# Fitting a nanobody to a cysteine desulfurase

This site on a Lactobacillaceae cysteine desulfurase mixes charged and nonpolar side chains across helices, strands and loops. A binder must cover the greasy parts while finding partners for any polar groups it takes out of water. All structures and binding effects described here are computed, and none is measured.

Target sequence: MAYSKETTLKGDTVTYTLSPAAKKFALKDVGFNETKRGNFVLERGLDPDSPYNPKVTLKITVDADLTGFWMKALTSNGLHEVNIFELPESKGMVEQFRYNMNAMIERDILMPVAD

Starting nanobody: QVQLQESGGGLVQAGGSLRLSCAASGNIKYIAATGWYRQAPGKERELVASITGNGRTKYADSVKGRFTISRDNAKNTVYLQMNSLKPEDTAVYYCAAKVLPLGGGYGPDYKLETYWGQGTQVTVSS

Predicted structure:
């Protein structure tokens, strides 16, 4: 999985970038866990009705020097990318995804890119 | 609540140089992009150059190699260095920025807001 400065989730119309002001403590505050290699990983379920057994998980990985990241919505086993914008229950999942993005924006971790 | 102030315009002979500045102030969380546009009499406003918040630049074909856009994040200021100026570069130059403002809730559907400066005249004489 290649790190990038910009990521658009499958099916999304909004592209996100790492904030130039991003700090490691802010990543930890919003729920990223630091790996042994110093990268940062966040995993969160997107199913609003099934918080303990989600069908879809948001995964975000930021590289150790905070210059790149990747982001995907995955099946719970992590094997397949899901387009949450085209699912029958998409409204609730998209709201959960945007809630997570807004938390990242508030803490200066991610920012929307102008098209 | 967000103001863009252009400066650096003026009269210059062909072959000369000018440096335009666009200073942003006010209620700013993040500037996602800043662009320089120009409008000559009788013409539509056109993009000259842009720079995104993560540093990606774009230039109109007519100015490539002559103009350079740059950014000073500490001052919320974007510059347009204009070299090898030609009479056809004569126009009012405007900066525009797509801004995520401070103080708003960022709800599920946050939006970038576009702000424009008032413009600065660049005149290139023969």

Each chain is numbered sequentially, without an antibody numbering scheme. Residues belong to the nanobody, whose binding loops are CDR1, CDR2 and CDR3, unless marked as the target's. Each round modifies the incumbent, the best design so far.

## Round 1

Y30 in CDR1 rests against target M111, while G104 in CDR3 has no stable partner. What do Y30I and G104F do?

The pair is predicted to strengthen binding greatly and gives a new incumbent. I30 only grazes target P112, and F104 finds no steady contact. The nanobody shifts, however, bringing A32 onto target P112 and V113, and T52 onto target V113, while K29 leaves target I105 and K98 leaves target A114. This reseating may explain the gain.

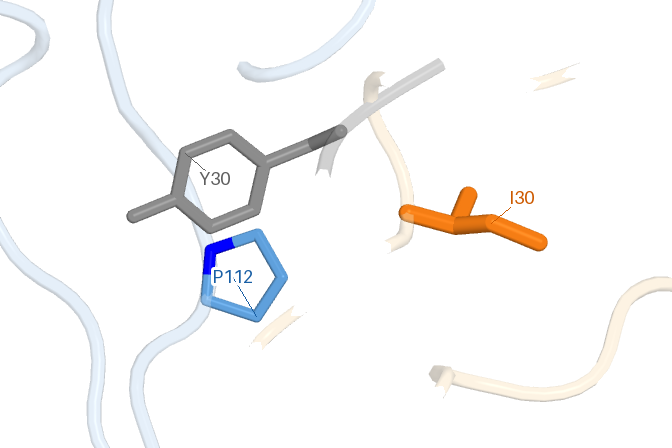
Y30I near target P112, with the old binder overlaid on the new pose, the old side chain gray, the new one orange and target residues blue. Each close-up shows one of several predicted models, with close polar atoms joined by dashes; a bond that most other predictions lack is treated as absent in the text.

## Round 2

I30 brushes target P112, and G53 in CDR2 brushes target M111. How do I30Y and G53S fare?

They are predicted to weaken binding sharply, so the incumbent stays. No reliable pose emerges. Added bulk at either position might obstruct the close fit.

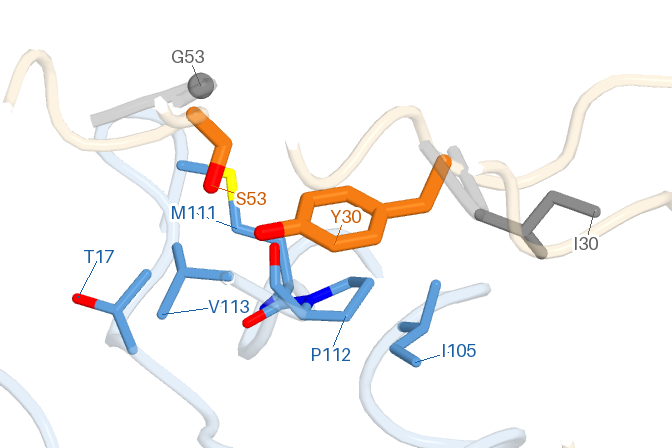
I30Y and G53S overlaid on the earlier pose, near target T17, M111 and P112.

## Round 3

In CDR3, G105 skims target E95 and L112 skims target A114. What follows from G105S and L112Y?

Predicted binding strengthens, and both substitutions are kept. Y112 packs against target A114, S105 has no steady partner, and Y110 loses a backbone hydrogen bond to target T13. The broader ring at 112 plausibly covers the target's alanine better.

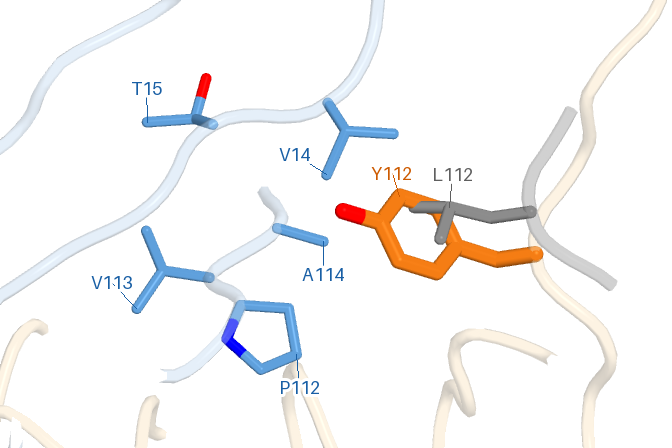
L112Y beside target V14, P112 and A114.

## Round 4

I31 in CDR1 lightly touches target P112, as F104 does target E95. What about I31Y with F104P?

This combination is predicted to weaken binding and is dropped. Y31 remains marginal and P104 has no lasting contact, although L102 gains packing against target I105 and Y110 a hydrogen bond to target N102. The contacts do not explain the loss; proline may constrain the loop.

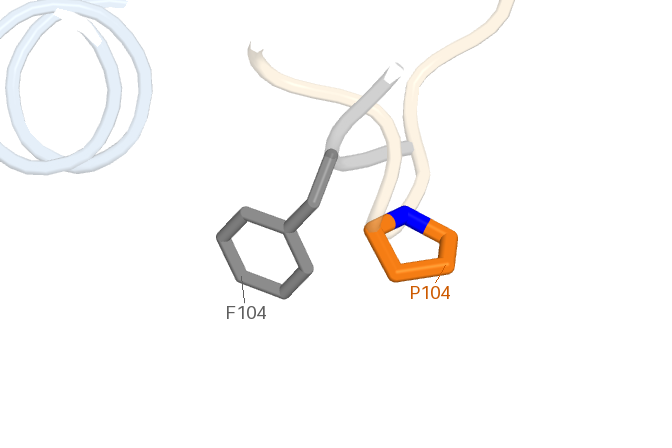
F104P, with no target residue near enough to draw.

## Round 5

K29 in CDR1 hydrogen-bonds to the backbone of target E106 and forms a salt bridge with target D108. Y112 covers target A114. What happens with K29R and Y112L?

Binding is predicted to weaken greatly, and the incumbent stands. The variant has no dependable placement. Arginine keeps the charge but may not match lysine's geometry, and losing the tyrosine ring could contribute.

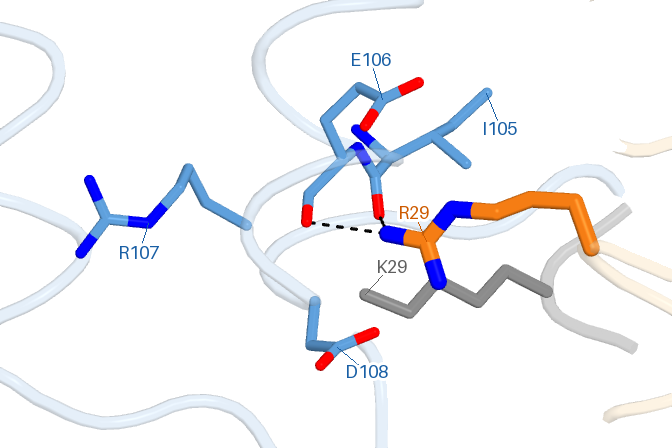
K29R near target I105, E106 and D108.

## Round 6

I30 grazes target I105 and P112, and Y112 lies against target A114. What comes of restoring the starting residues through I30Y and Y112L?

The reversal is predicted to weaken binding severely and is discarded. Its pose is uncertain. Both residues are accommodated in the starting design, so their effect probably depends on the surrounding loops.

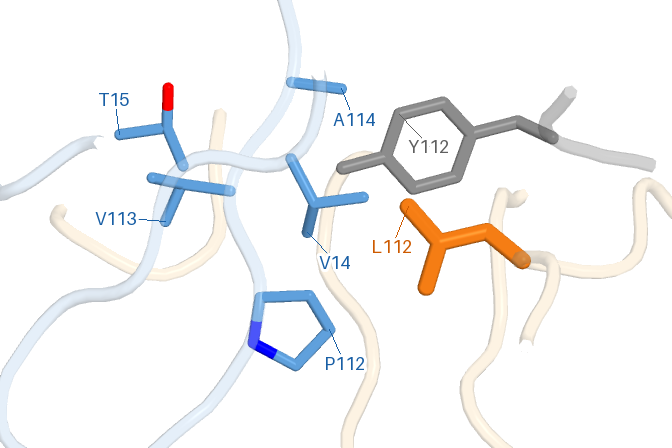
Y112L overlaid on the earlier pose, near target V14 and A114.

## Round 7

In CDR3, L102 packs against target N102, F104 skims target E95, and Y112 covers target A114. Where do L102I, F104T and Y112M lead?

Predicted binding is essentially unchanged, and the incumbent remains. I102 and T104 lack steady partners, while M112 reaches both target V14 and A114. Flexible methionine may offset the packing lost at 102.

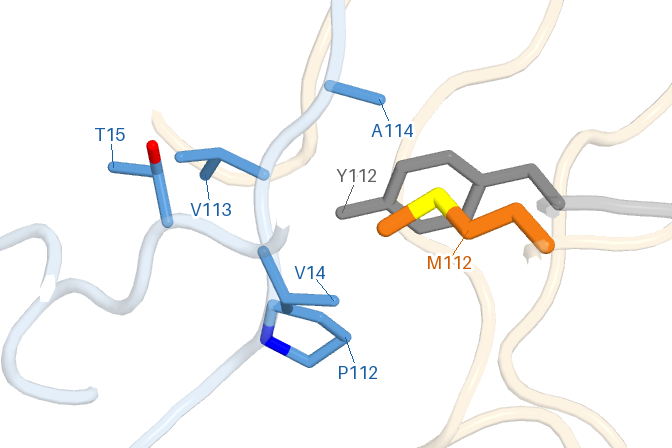
Y112M beside target V14 and A114.

## Round 8

R56 in CDR2 forms salt bridges with target E6 and D115, I31 brushes target P112, and L102 meets target N102. What is the effect of I31L, R56K and L102E?

Together they are predicted to weaken binding greatly, and none is kept. With no trustworthy pose, reasons are tentative: lysine may span two acids less well than arginine, and glutamate adds negative charge near an acid-bearing helix.

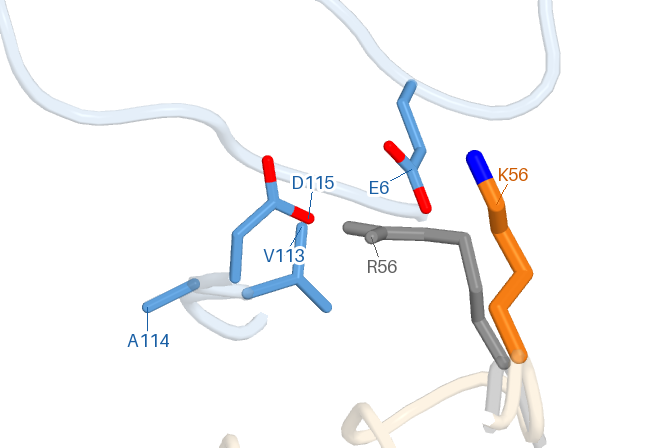
R56K overlaid on the earlier pose, near target E6 and D115.

## Round 9

F104 grazes target E95, and Y106 in CDR3 leans on target R98. How does the design respond to F104I and Y106L?

Modelled binding stays about level, leaving the incumbent in place. I104 has no stable contact, L106 packs against target E95 and R98, and P108 gains target F85. Neither aromatic ring seems essential in this setting.

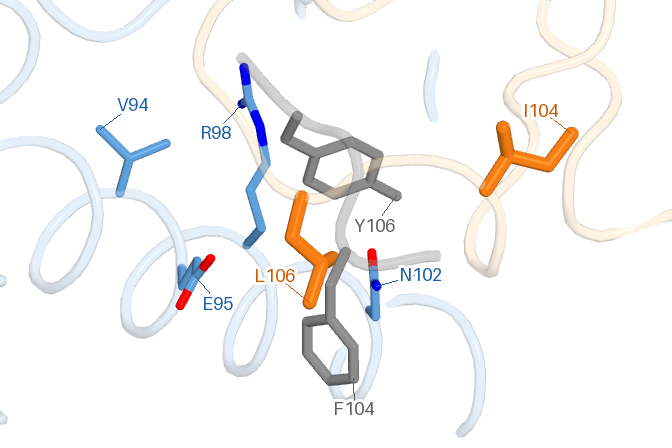
Y106L and F104I near target E95, R98 and N102.

## Round 10

K29 engages target E106 and D108, while Y110 in CDR3 sits on target V14. What do K29R and Y110W bring?

A large weakening of binding is predicted, so neither carries forward. No convincing pose is found. K29R is shared with round 5, which casts suspicion on it, but bulky tryptophan could also be responsible.

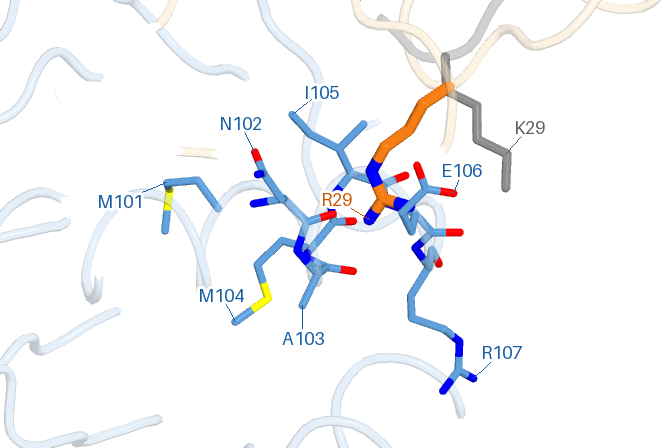
K29R overlaid on the earlier pose, near target I105 and E106.

## Round 11

A32 in CDR1 nestles against target P112, V113 and A114, with a backbone-to-backbone hydrogen bond to the last. Nearby T34 has no steady partner, and T52 in CDR2 contacts target V113. What about A32I, T34E and T52A?

The set is predicted to weaken binding sharply and is rejected. The variant cannot be placed reliably. Branched isoleucine may push the paired backbones apart, though the added charge or trimmed threonine could matter too.

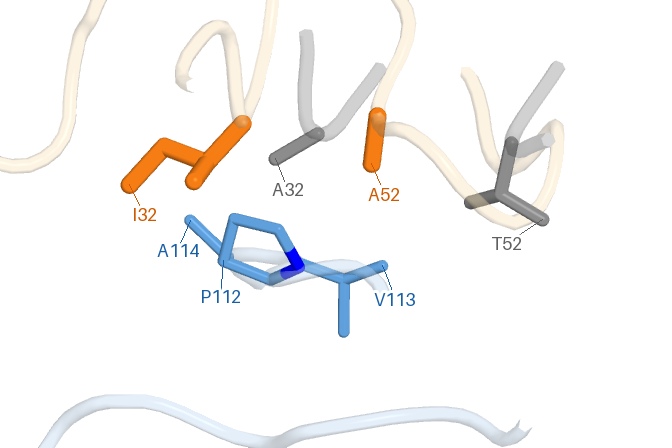
A32I and T52A beside target P112, V113 and A114.

## Round 12

Y110 rests on target V14. What does Y110V do alone?

It is predicted to strengthen binding and joins the incumbent. V110 retains that contact, and P108 now packs against target D12 and F85. The smaller side chain probably lets the neighbouring loop settle closer.

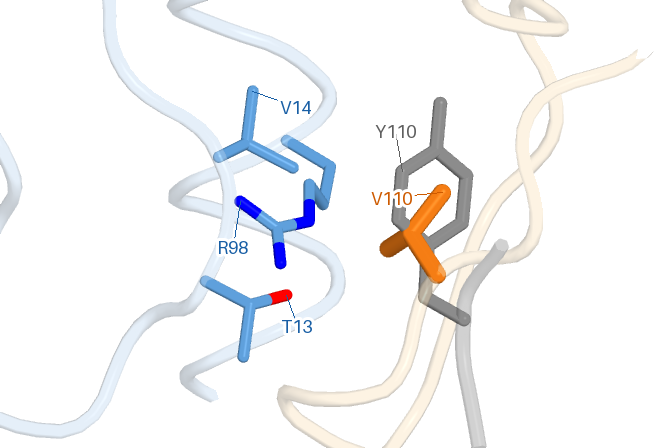
Y110V near target T13, V14 and R98.

## Round 13

A33 in CDR1 grazes target A114. In CDR3, G107 skims target F85, V94 and R98, while P108 contacts target D12 and F85 and makes a backbone hydrogen bond to target T13. How do A33V, G107I and P108R fare?

Binding is predicted to strengthen, and all three are adopted. V33 packs against target A114, and the backbones of I107 and R108 hydrogen-bond to target R98. R108 also lies against target F85, hydrogen-bonding to its backbone and to target S90.

F104 trades target E95 and Y99 for target N102, which L102 releases. S105 hydrogen-bonds to that asparagine, and the V110 backbone to target T13. The richer polar network may drive the gain, but no substitution is isolated.

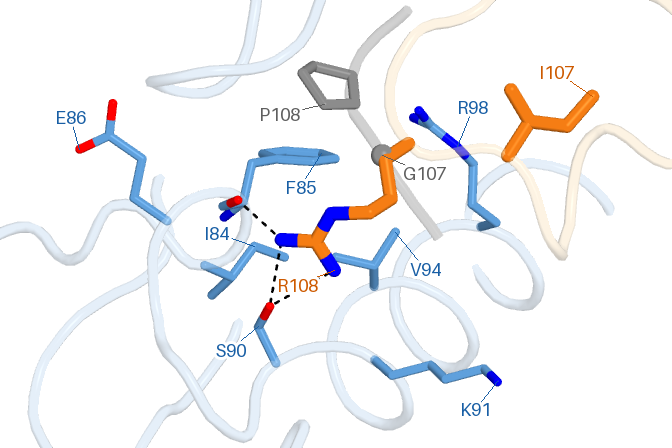
P108R and G107I near target F85, S90 and R98.

## Round 14

I30 brushes target P112, S105 touches target Y99 and hydrogen-bonds to target N102, and the I107 backbone bonds to target R98. What follows from I30L, S105Q and I107Y?

Little changes in predicted binding, so the incumbent holds. L30 meets target I105, Q105 and V110 pack against target R98, and Y107 preserves the backbone bond. New packing may balance serine's lost contacts.

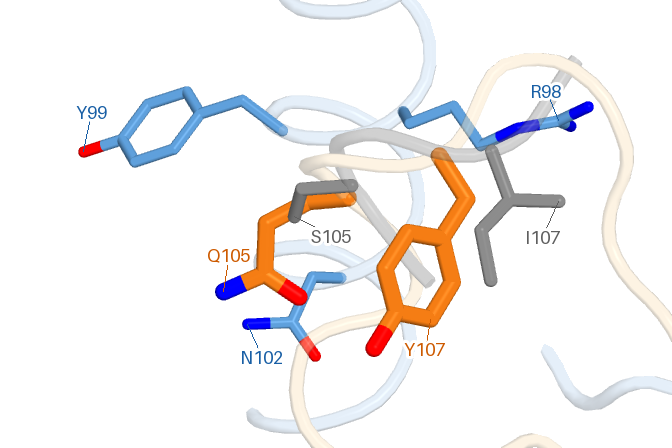
S105Q and I107Y near target R98, Y99 and N102.

## Round 15

V33 contacts target A114, and K58 in CDR2 lies against target D115, forming a salt bridge. What results from V33L and K58H?

They are predicted to weaken binding greatly and are set aside. The pose is unresolved. Histidine, shorter and mostly neutral, would probably forfeit the salt bridge, while leucine may crowd the target's alanine.

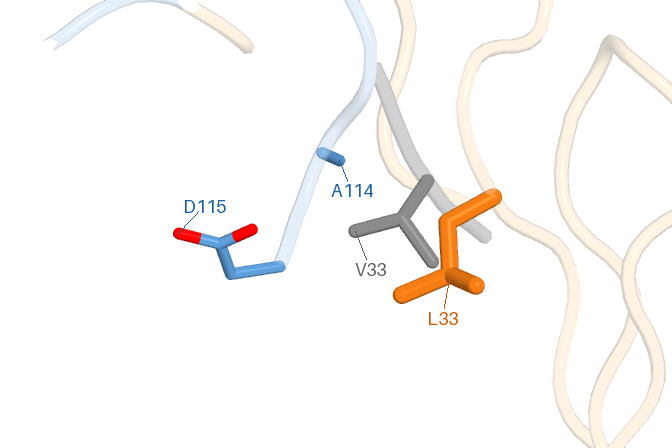
V33L beside target A114 and D115.

## Round 16

F104 now packs against target R98 and N102, and its backbone hydrogen-bonds to that arginine. What does F104G do?

The substitution is predicted to weaken binding, so phenylalanine stays. G104 has no lasting contact, and V110 loses its backbone bond to target T13, although L102 regains target N102. Glycine probably both removes packing and loosens the loop.

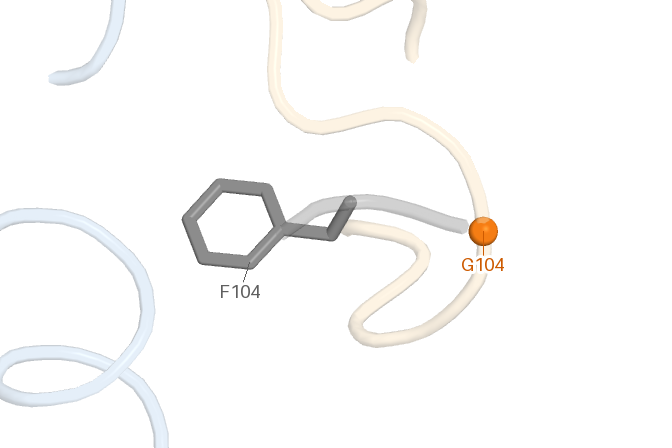
F104G, with the old binder overlaid on the new pose and no target residue near enough to draw.

## What the predictions favor

The best design is the incumbent from round 13, predicted to bind much more strongly than the start. It carries Y30I, A33V, G104F, G105S, G107I, P108R, Y110V and L112Y.

Final sequence: QVQLQESGGGLVQAGGSLRLSCAASGNIKIIAVTGWYRQAPGKERELVASITGNGRTKYADSVKGRFTISRDNAKNTVYLQMNSLKPEDTAVYYCAAKVLPLGFSYIRDVKYETYWGQGTQVTVSS

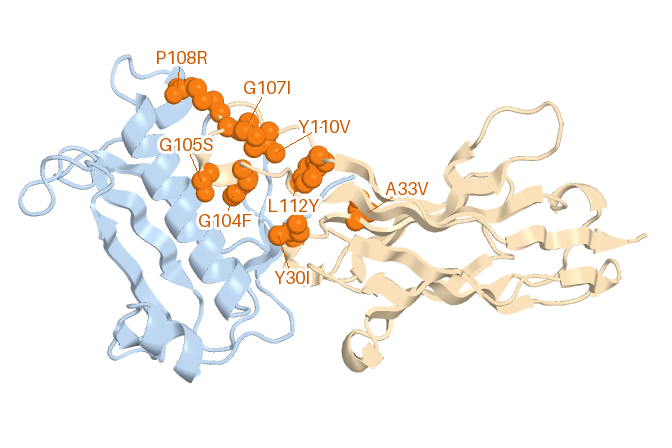
The final complex, with the target pale blue, the binder pale orange and side chains that differ from the start as orange spheres.

Around target P112 to A114 and V14, the predictions favor close packing: compact A32, V33, T52 and V110, supported by L100 and Y112. Valine outperforms tyrosine at 110, and methionine may serve at 112.

The target's acids call for well-placed positive charges: K29 for target D108, R56 for target E6 and D115, and K58 for target D115. N54 adds hydrogen bonds to target E6 and T17.

Along the target's helices, the favored CDR3 combines packing from F104 and Y106, hydrogen bonds from S105 and R108, and backbone bonds to target R98. Positions 105 to 107 appear to tolerate some variety.

The predictions argue against glycine at 104 in the final loop. Less certainly, because these substitutions come in groups, they discourage proline at 104, tyrosine at 30, more bulk at 32, 33 or 53, tryptophan at 110, and even similar-looking replacements of K29, R56 or K58.